Student: The target is the WxcM-like C-terminal domain from Flavobacteriaceae.

Target sequence: MTKIEHVKVIDLPKITDKRGDLTFLQKNVGLPFELQRIFWTYDLKTHSKRGGHAYKAQNEVICVVSGSADLIVTNKDNAKEKITLNRADKGVFIPPNVWRHLENFATNTILLHISDSEYDEDDYIRDINKYLL

Starting minibinder: GARQMSLTIKQMKEINKKLGYPDANVVVLPAGHIFPISNDPNIKLSEEILEKFRKETEKMAVEEPDD

Tutor: All structures and binding changes here are computed predictions, unconfirmed by measurement.

Student: What does Ile9Leu + Ile34Ser do to the binder?

Tutor: The modelled interaction stays about the same. In the binder's first helix, Leu9 lies against target Leu35 and Gln36 just as isoleucine does. In its third strand, Ser34 only grazes target Leu22. Neighboring residues pick up some packing, but the starting design stays.

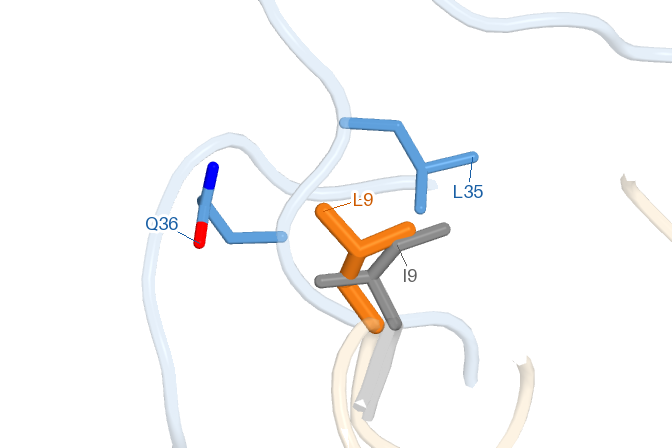
Ile9Leu beside target Leu35 and Gln36, with the old side chain gray, the new one orange and target residues blue. Only one of the repeated predictions is pictured each time, with dashes for its possible hydrogen bonds; the text counts only contacts that most of the models share.

Student: And Ala2Ser + Phe35Leu?

Tutor: The calculation has no real preference. Binder position 2 trades a backbone hydrogen bond with target Asp43 for a hydrogen bond to target Arg50, perhaps an even exchange. Neither residue at binder position 35 makes steady contact.

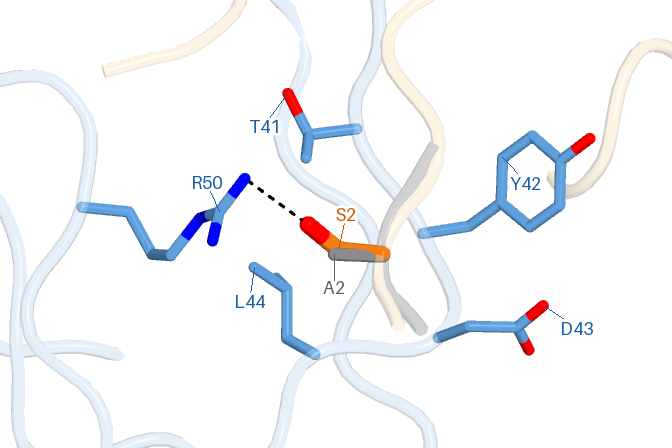
Ala2Ser with target Asp43, Leu44 and Arg50.

Student: What about Pro41Tyr?

Tutor: It is about level by the score. Despite its large ring, tyrosine in this binder loop only brushes target Gln26, where proline has no lasting contact.

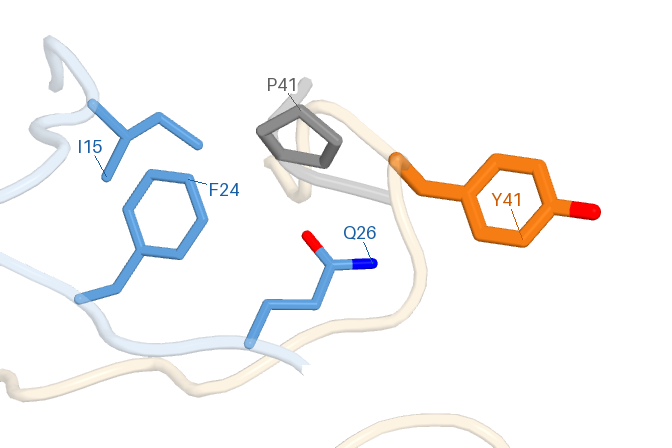
Pro41Tyr with target Ile15, Phe24 and Gln26.

Student: How does Ser38Tyr + Glu47Gln fare?

Tutor: Predicted binding hardly moves. The binder's third strand gains a faint touch on target Gln26, while its second helix loses one on target Arg19.

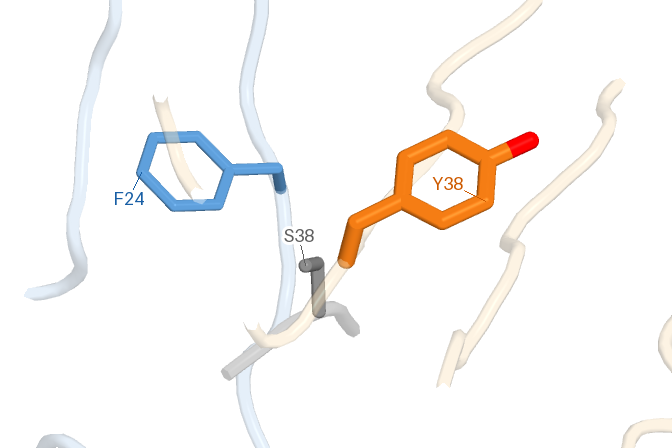
Ser38Tyr near target Phe24.

Student: What happens with Leu7Phe + Asp40Gly?

Tutor: This mutant is expected to be a far weaker binder. In the first strand, Phe7 keeps leucine's backbone hydrogen bond to target Ile38 and its packing against target Trp40, and now presses on Ile38 too. However, binder Met12 loses Ile38, and binder Thr8 loses target Glu118. The ring may crowd its neighbors, though the new glycine, which only skims the target, could also loosen its loop.

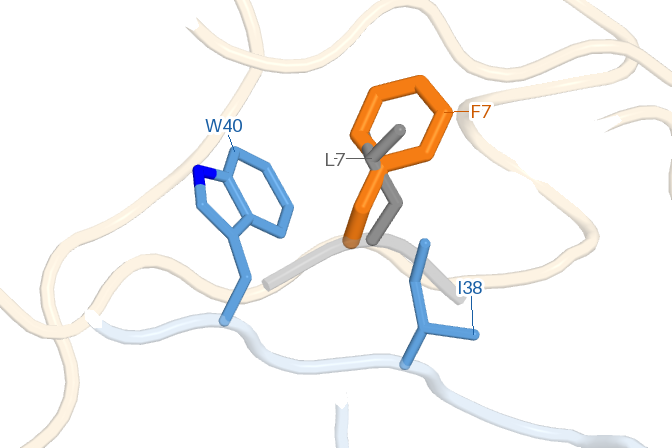
Leu7Phe with target Ile38 and Trp40.

Student: And Ser6Phe + Leu29Gln?

Tutor: The calculation strongly disfavors it and cannot place the binder reliably. Beforehand, binder Ser6 rests on target Phe39, and Leu29 in the second strand lightly touches target Val65. Added bulk at one site or added polarity at the other could be responsible.

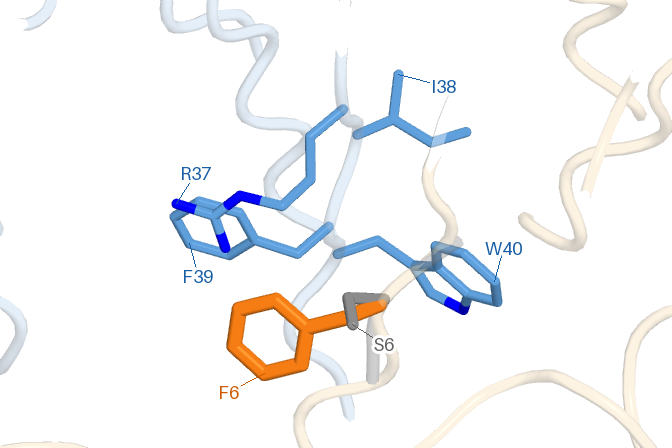
Ser6Phe with target Arg37, Ile38, Phe39 and Trp40.

Student: What does Val27Leu + Ser38Leu give?

Tutor: It is expected to make little difference. These binder strand positions go from no steady contact to merely grazing target Ile38 and Gln26, respectively, so the leucines probably bury little extra surface.

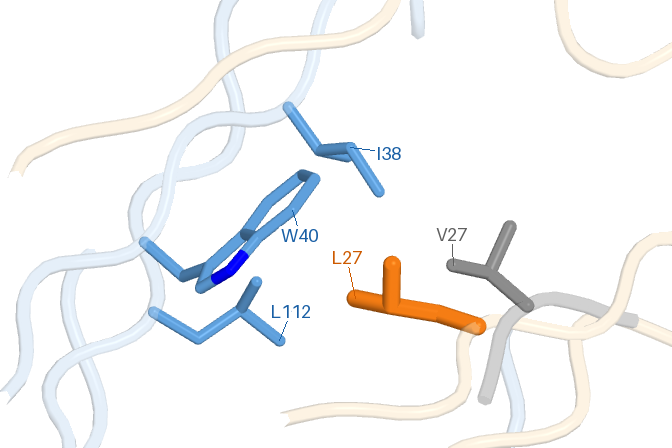
Val27Leu with target Ile38, Trp40 and Leu112.

Student: How about Ile34Pro + Asn39Ser?

Tutor: The modelled interaction is essentially unchanged. Binder Pro34 gains packing against target Trp40, and position 39 shifts a marginal contact from target Gln26 to Phe24. The contacts don't explain why the new packing brings nothing.

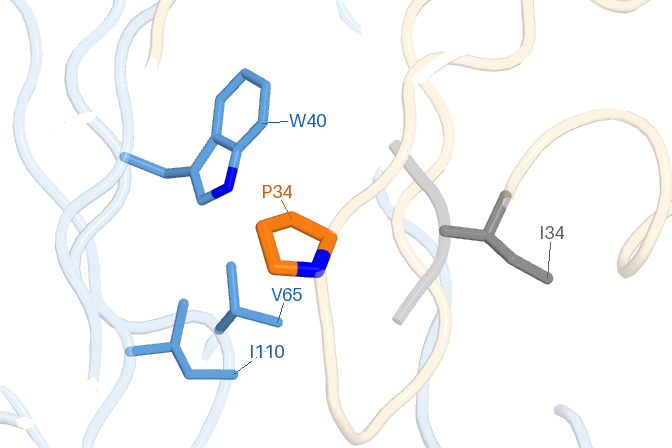
Ile34Pro with target Trp40, Val65 and Ile110, the old binder overlaid on the new pose.

Student: And Thr8Ile + Pro30Leu?

Tutor: It is far inferior by the score, with no dependable bound arrangement. Originally, binder Thr8 lies against target Glu118, and binder Pro30 just reaches target Ile110. Losing a polar group beside a charge, or losing proline's rigidity, might matter, but the two cannot be separated.

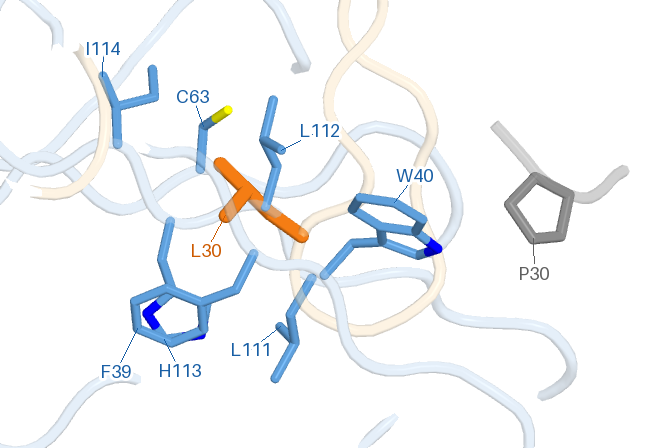
Pro30Leu with target Phe39, Trp40 and Leu112, the mutant overlaid on the earlier design's pose.

Student: What does Pro36Ile do?

Tutor: The modelled interaction gets stronger, making this the best design so far. Proline here in the third strand has no steady contact, whereas isoleucine nestles against target Leu22 and Phe24 and forms backbone hydrogen bonds with target Thr23 and Leu25. Proline lacks the amide hydrogen used in strand pairing. Isoleucine supplies it, along with a branched hydrophobic side chain suited to strands, which plausibly lets this strand pair with the target's. The mutation is carried forward.

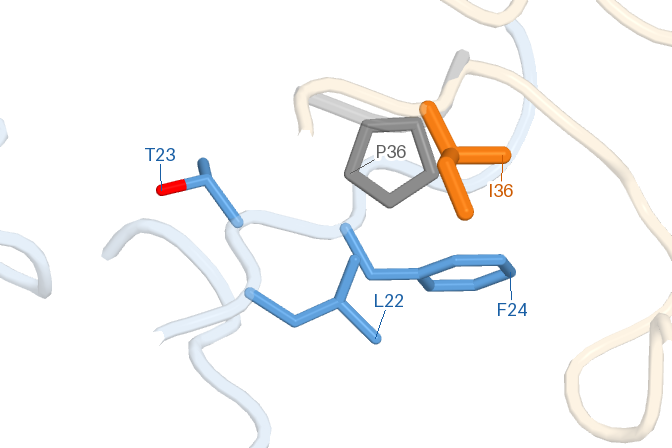
Pro36Ile with target Leu22, Thr23 and Phe24.

Student: On that background, what about Leu29Gln + Glu64Ser?

Tutor: The pair is expected to hurt. Binder Leu29 now rests on target Trp40, a contact glutamine loses. In the binder's tail, Ser64 gives up glutamate's salt bridge to target Arg37 and its packing with target Tyr119, while binder Asp66 switches from target Arg50 to Arg37. Either the hydrophobic loss or the electrostatic one could account for it.

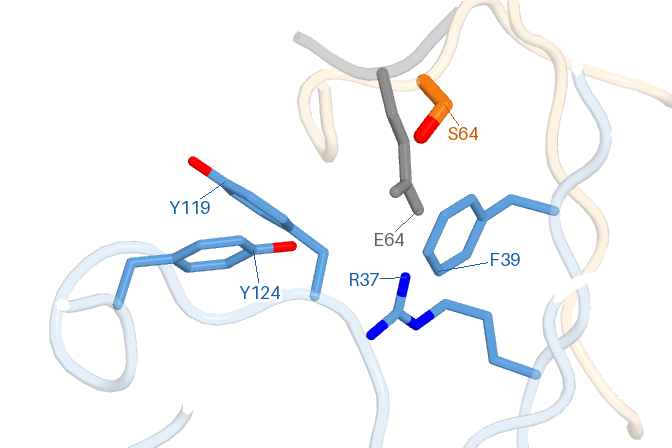
Glu64Ser with target Arg37, Phe39 and Tyr119.

Student: And Gly1Ser + Leu7Lys?

Tutor: This is expected to be a much weaker binder, and no trustworthy complex emerges. Binder Gly1 hardly meets the target, but Leu7 sits against target Trp40. A charge in that hydrophobic spot is the likelier cause, although it is not tested alone.

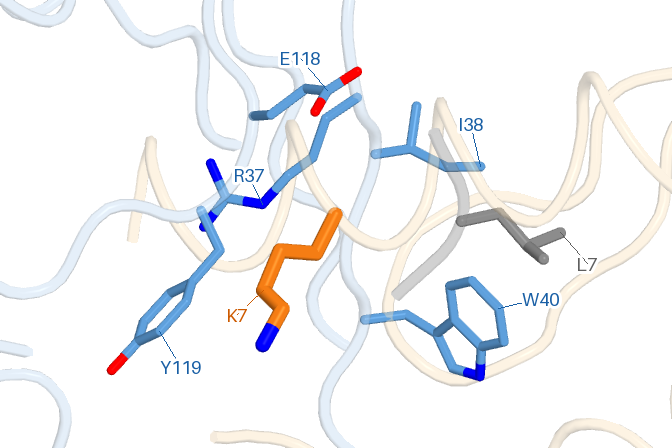
Leu7Lys with target Ile38 and Trp40, the mutant overlaid on the earlier design's pose.

Student: What about Asp66Glu?

Tutor: It roughly ties by the score. Either acid in the binder's tail forms a salt bridge with target Arg50, suggesting that the exact length matters little here.

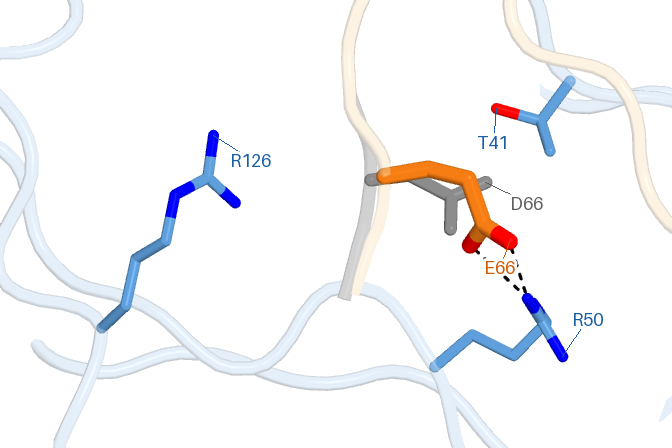
Asp66Glu with target Thr41, Arg50 and Arg126.

Student: How does Leu29Pro fare?

Tutor: The modelled interaction gets weaker. Proline still contacts target Trp40, and new contacts even appear elsewhere, so these don't explain the loss. One possibility is that proline disturbs the backbone of the binder's second strand.

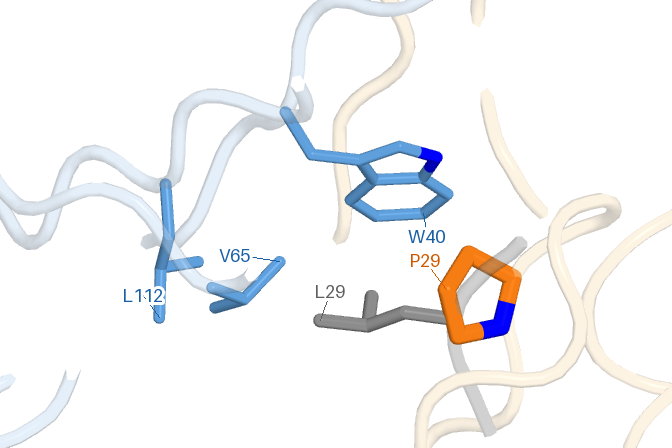
Leu29Pro with target Trp40, Val65 and Leu112.

Student: And Ile9Leu + Asn39Asp?

Tutor: The calculation favors it, and both mutations join the best design so far. Binder Leu9 preserves the packing with target Leu35 and Gln36 and the backbone bond to Gln36. Binder Asn39 hydrogen-bonds to the backbone of target Lys27; Asp39 instead lies against that lysine, while binder Asp23 gains a backbone hydrogen bond with it. A negative charge near lysine may help, and Ile9Leu brings no gain in its earlier pairing, but neither mutation is isolated.

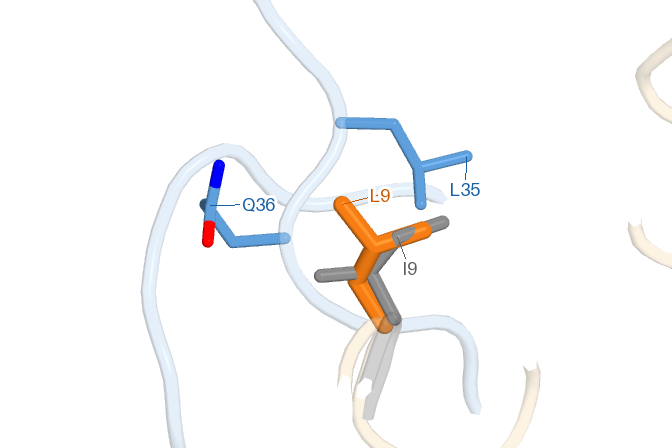
Ile9Leu with target Leu35 and Gln36.

Student: What does Ile36Leu do?

Tutor: Predicted binding is about the same, so isoleucine stays. Leucine retains the backbone bonds to target Thr23 and Leu25 and the packing with Phe24, though contact with Leu22 and a few others drop away. This suggests that strand pairing matters more here than exact side-chain shape.

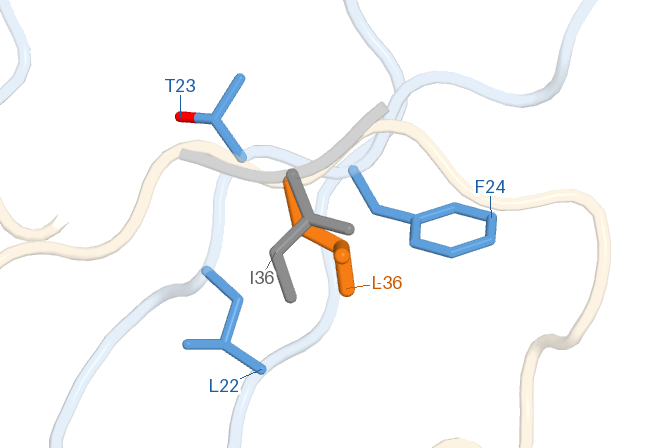
Ile36Leu with target Leu22, Thr23 and Phe24.

Student: What about Ser6Phe alone?

Tutor: It is inferior by the score. The ring keeps serine's contact with target Phe39 and adds one with target Arg37, so lost contacts are not the explanation. It may simply fit poorly in a space suited to a small polar residue.

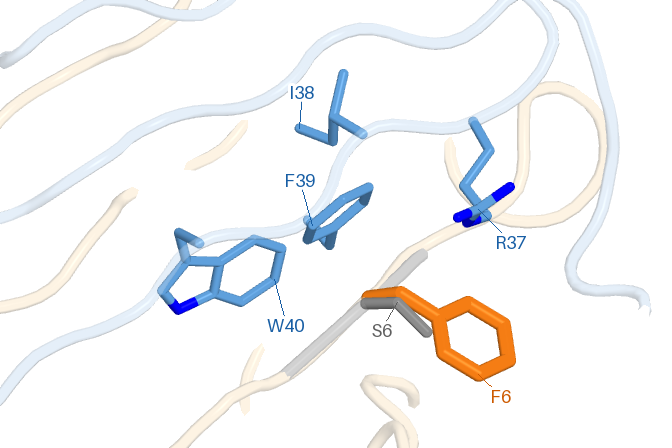
Ser6Phe with target Arg37 and Phe39.

Student: And Asp67Glu?

Tutor: It is expected neither to help nor to hurt. The binder's terminal residue exchanges a salt bridge to target Arg126 for a backbone hydrogen bond with target Gly51, and binder Asp23 loses its bond to target Lys27. The changes may offset each other.

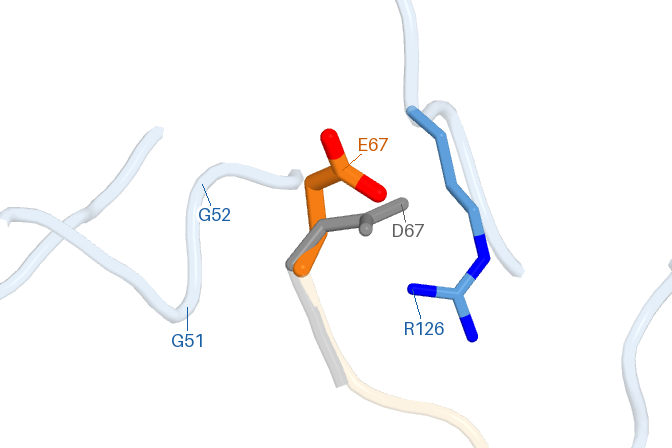
Asp67Glu with target Gly51, Gly52 and Arg126.

Student: Which design is best overall?

Tutor: The one carrying Ile9Leu + Pro36Ile + Asn39Asp, which is expected to be a far stronger binder than the start and has a confidently predicted interface.

Final sequence: GARQMSLTLKQMKEINKKLGYPDANVVVLPAGHIFIISDDPNIKLSEEILEKFRKETEKMAVEEPDD

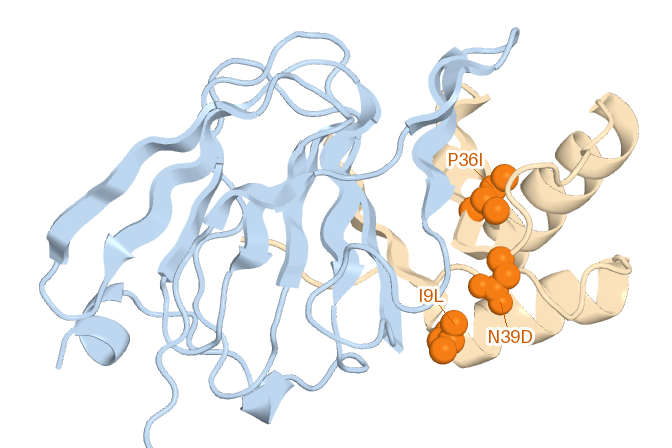
The final complex, with the target pale blue, the binder pale orange and side chains that differ from the start as orange spheres.

Student: So what does this target want from a binder?

Tutor: The predictions favor backbone pairing along two stretches of the target, supported by hydrophobic packing. The binder's first strand pairs with target Ile38, Trp40 and Tyr42, with small Ser6 preferred to phenylalanine. Binder Leu7 and Leu29 cover Trp40, and either leucine or isoleucine fits position 9.

The third strand pairs with target Thr23 and Leu25. It does best with isoleucine or leucine at position 36, while neighboring Phe35 settles among target Leu25, Leu35, Ile38, Leu112 and Ile114. Around this core, acids meet basic residues: binder Asp39 lies by target Lys27, and binder Glu64, Asp66 and Asp67 bridge to target Arg37, Arg50 and Arg126, though the last bridge appears replaceable.

The predictions argue against proline at binder positions 29 and 36 and a bulky ring at 6. Less certainly, because the evidence comes from paired mutations, they disfavor an aromatic or charged residue at 7, a polar one at 29, and removing the acid at 64. Larger side chains that only graze the target bring no predicted gain.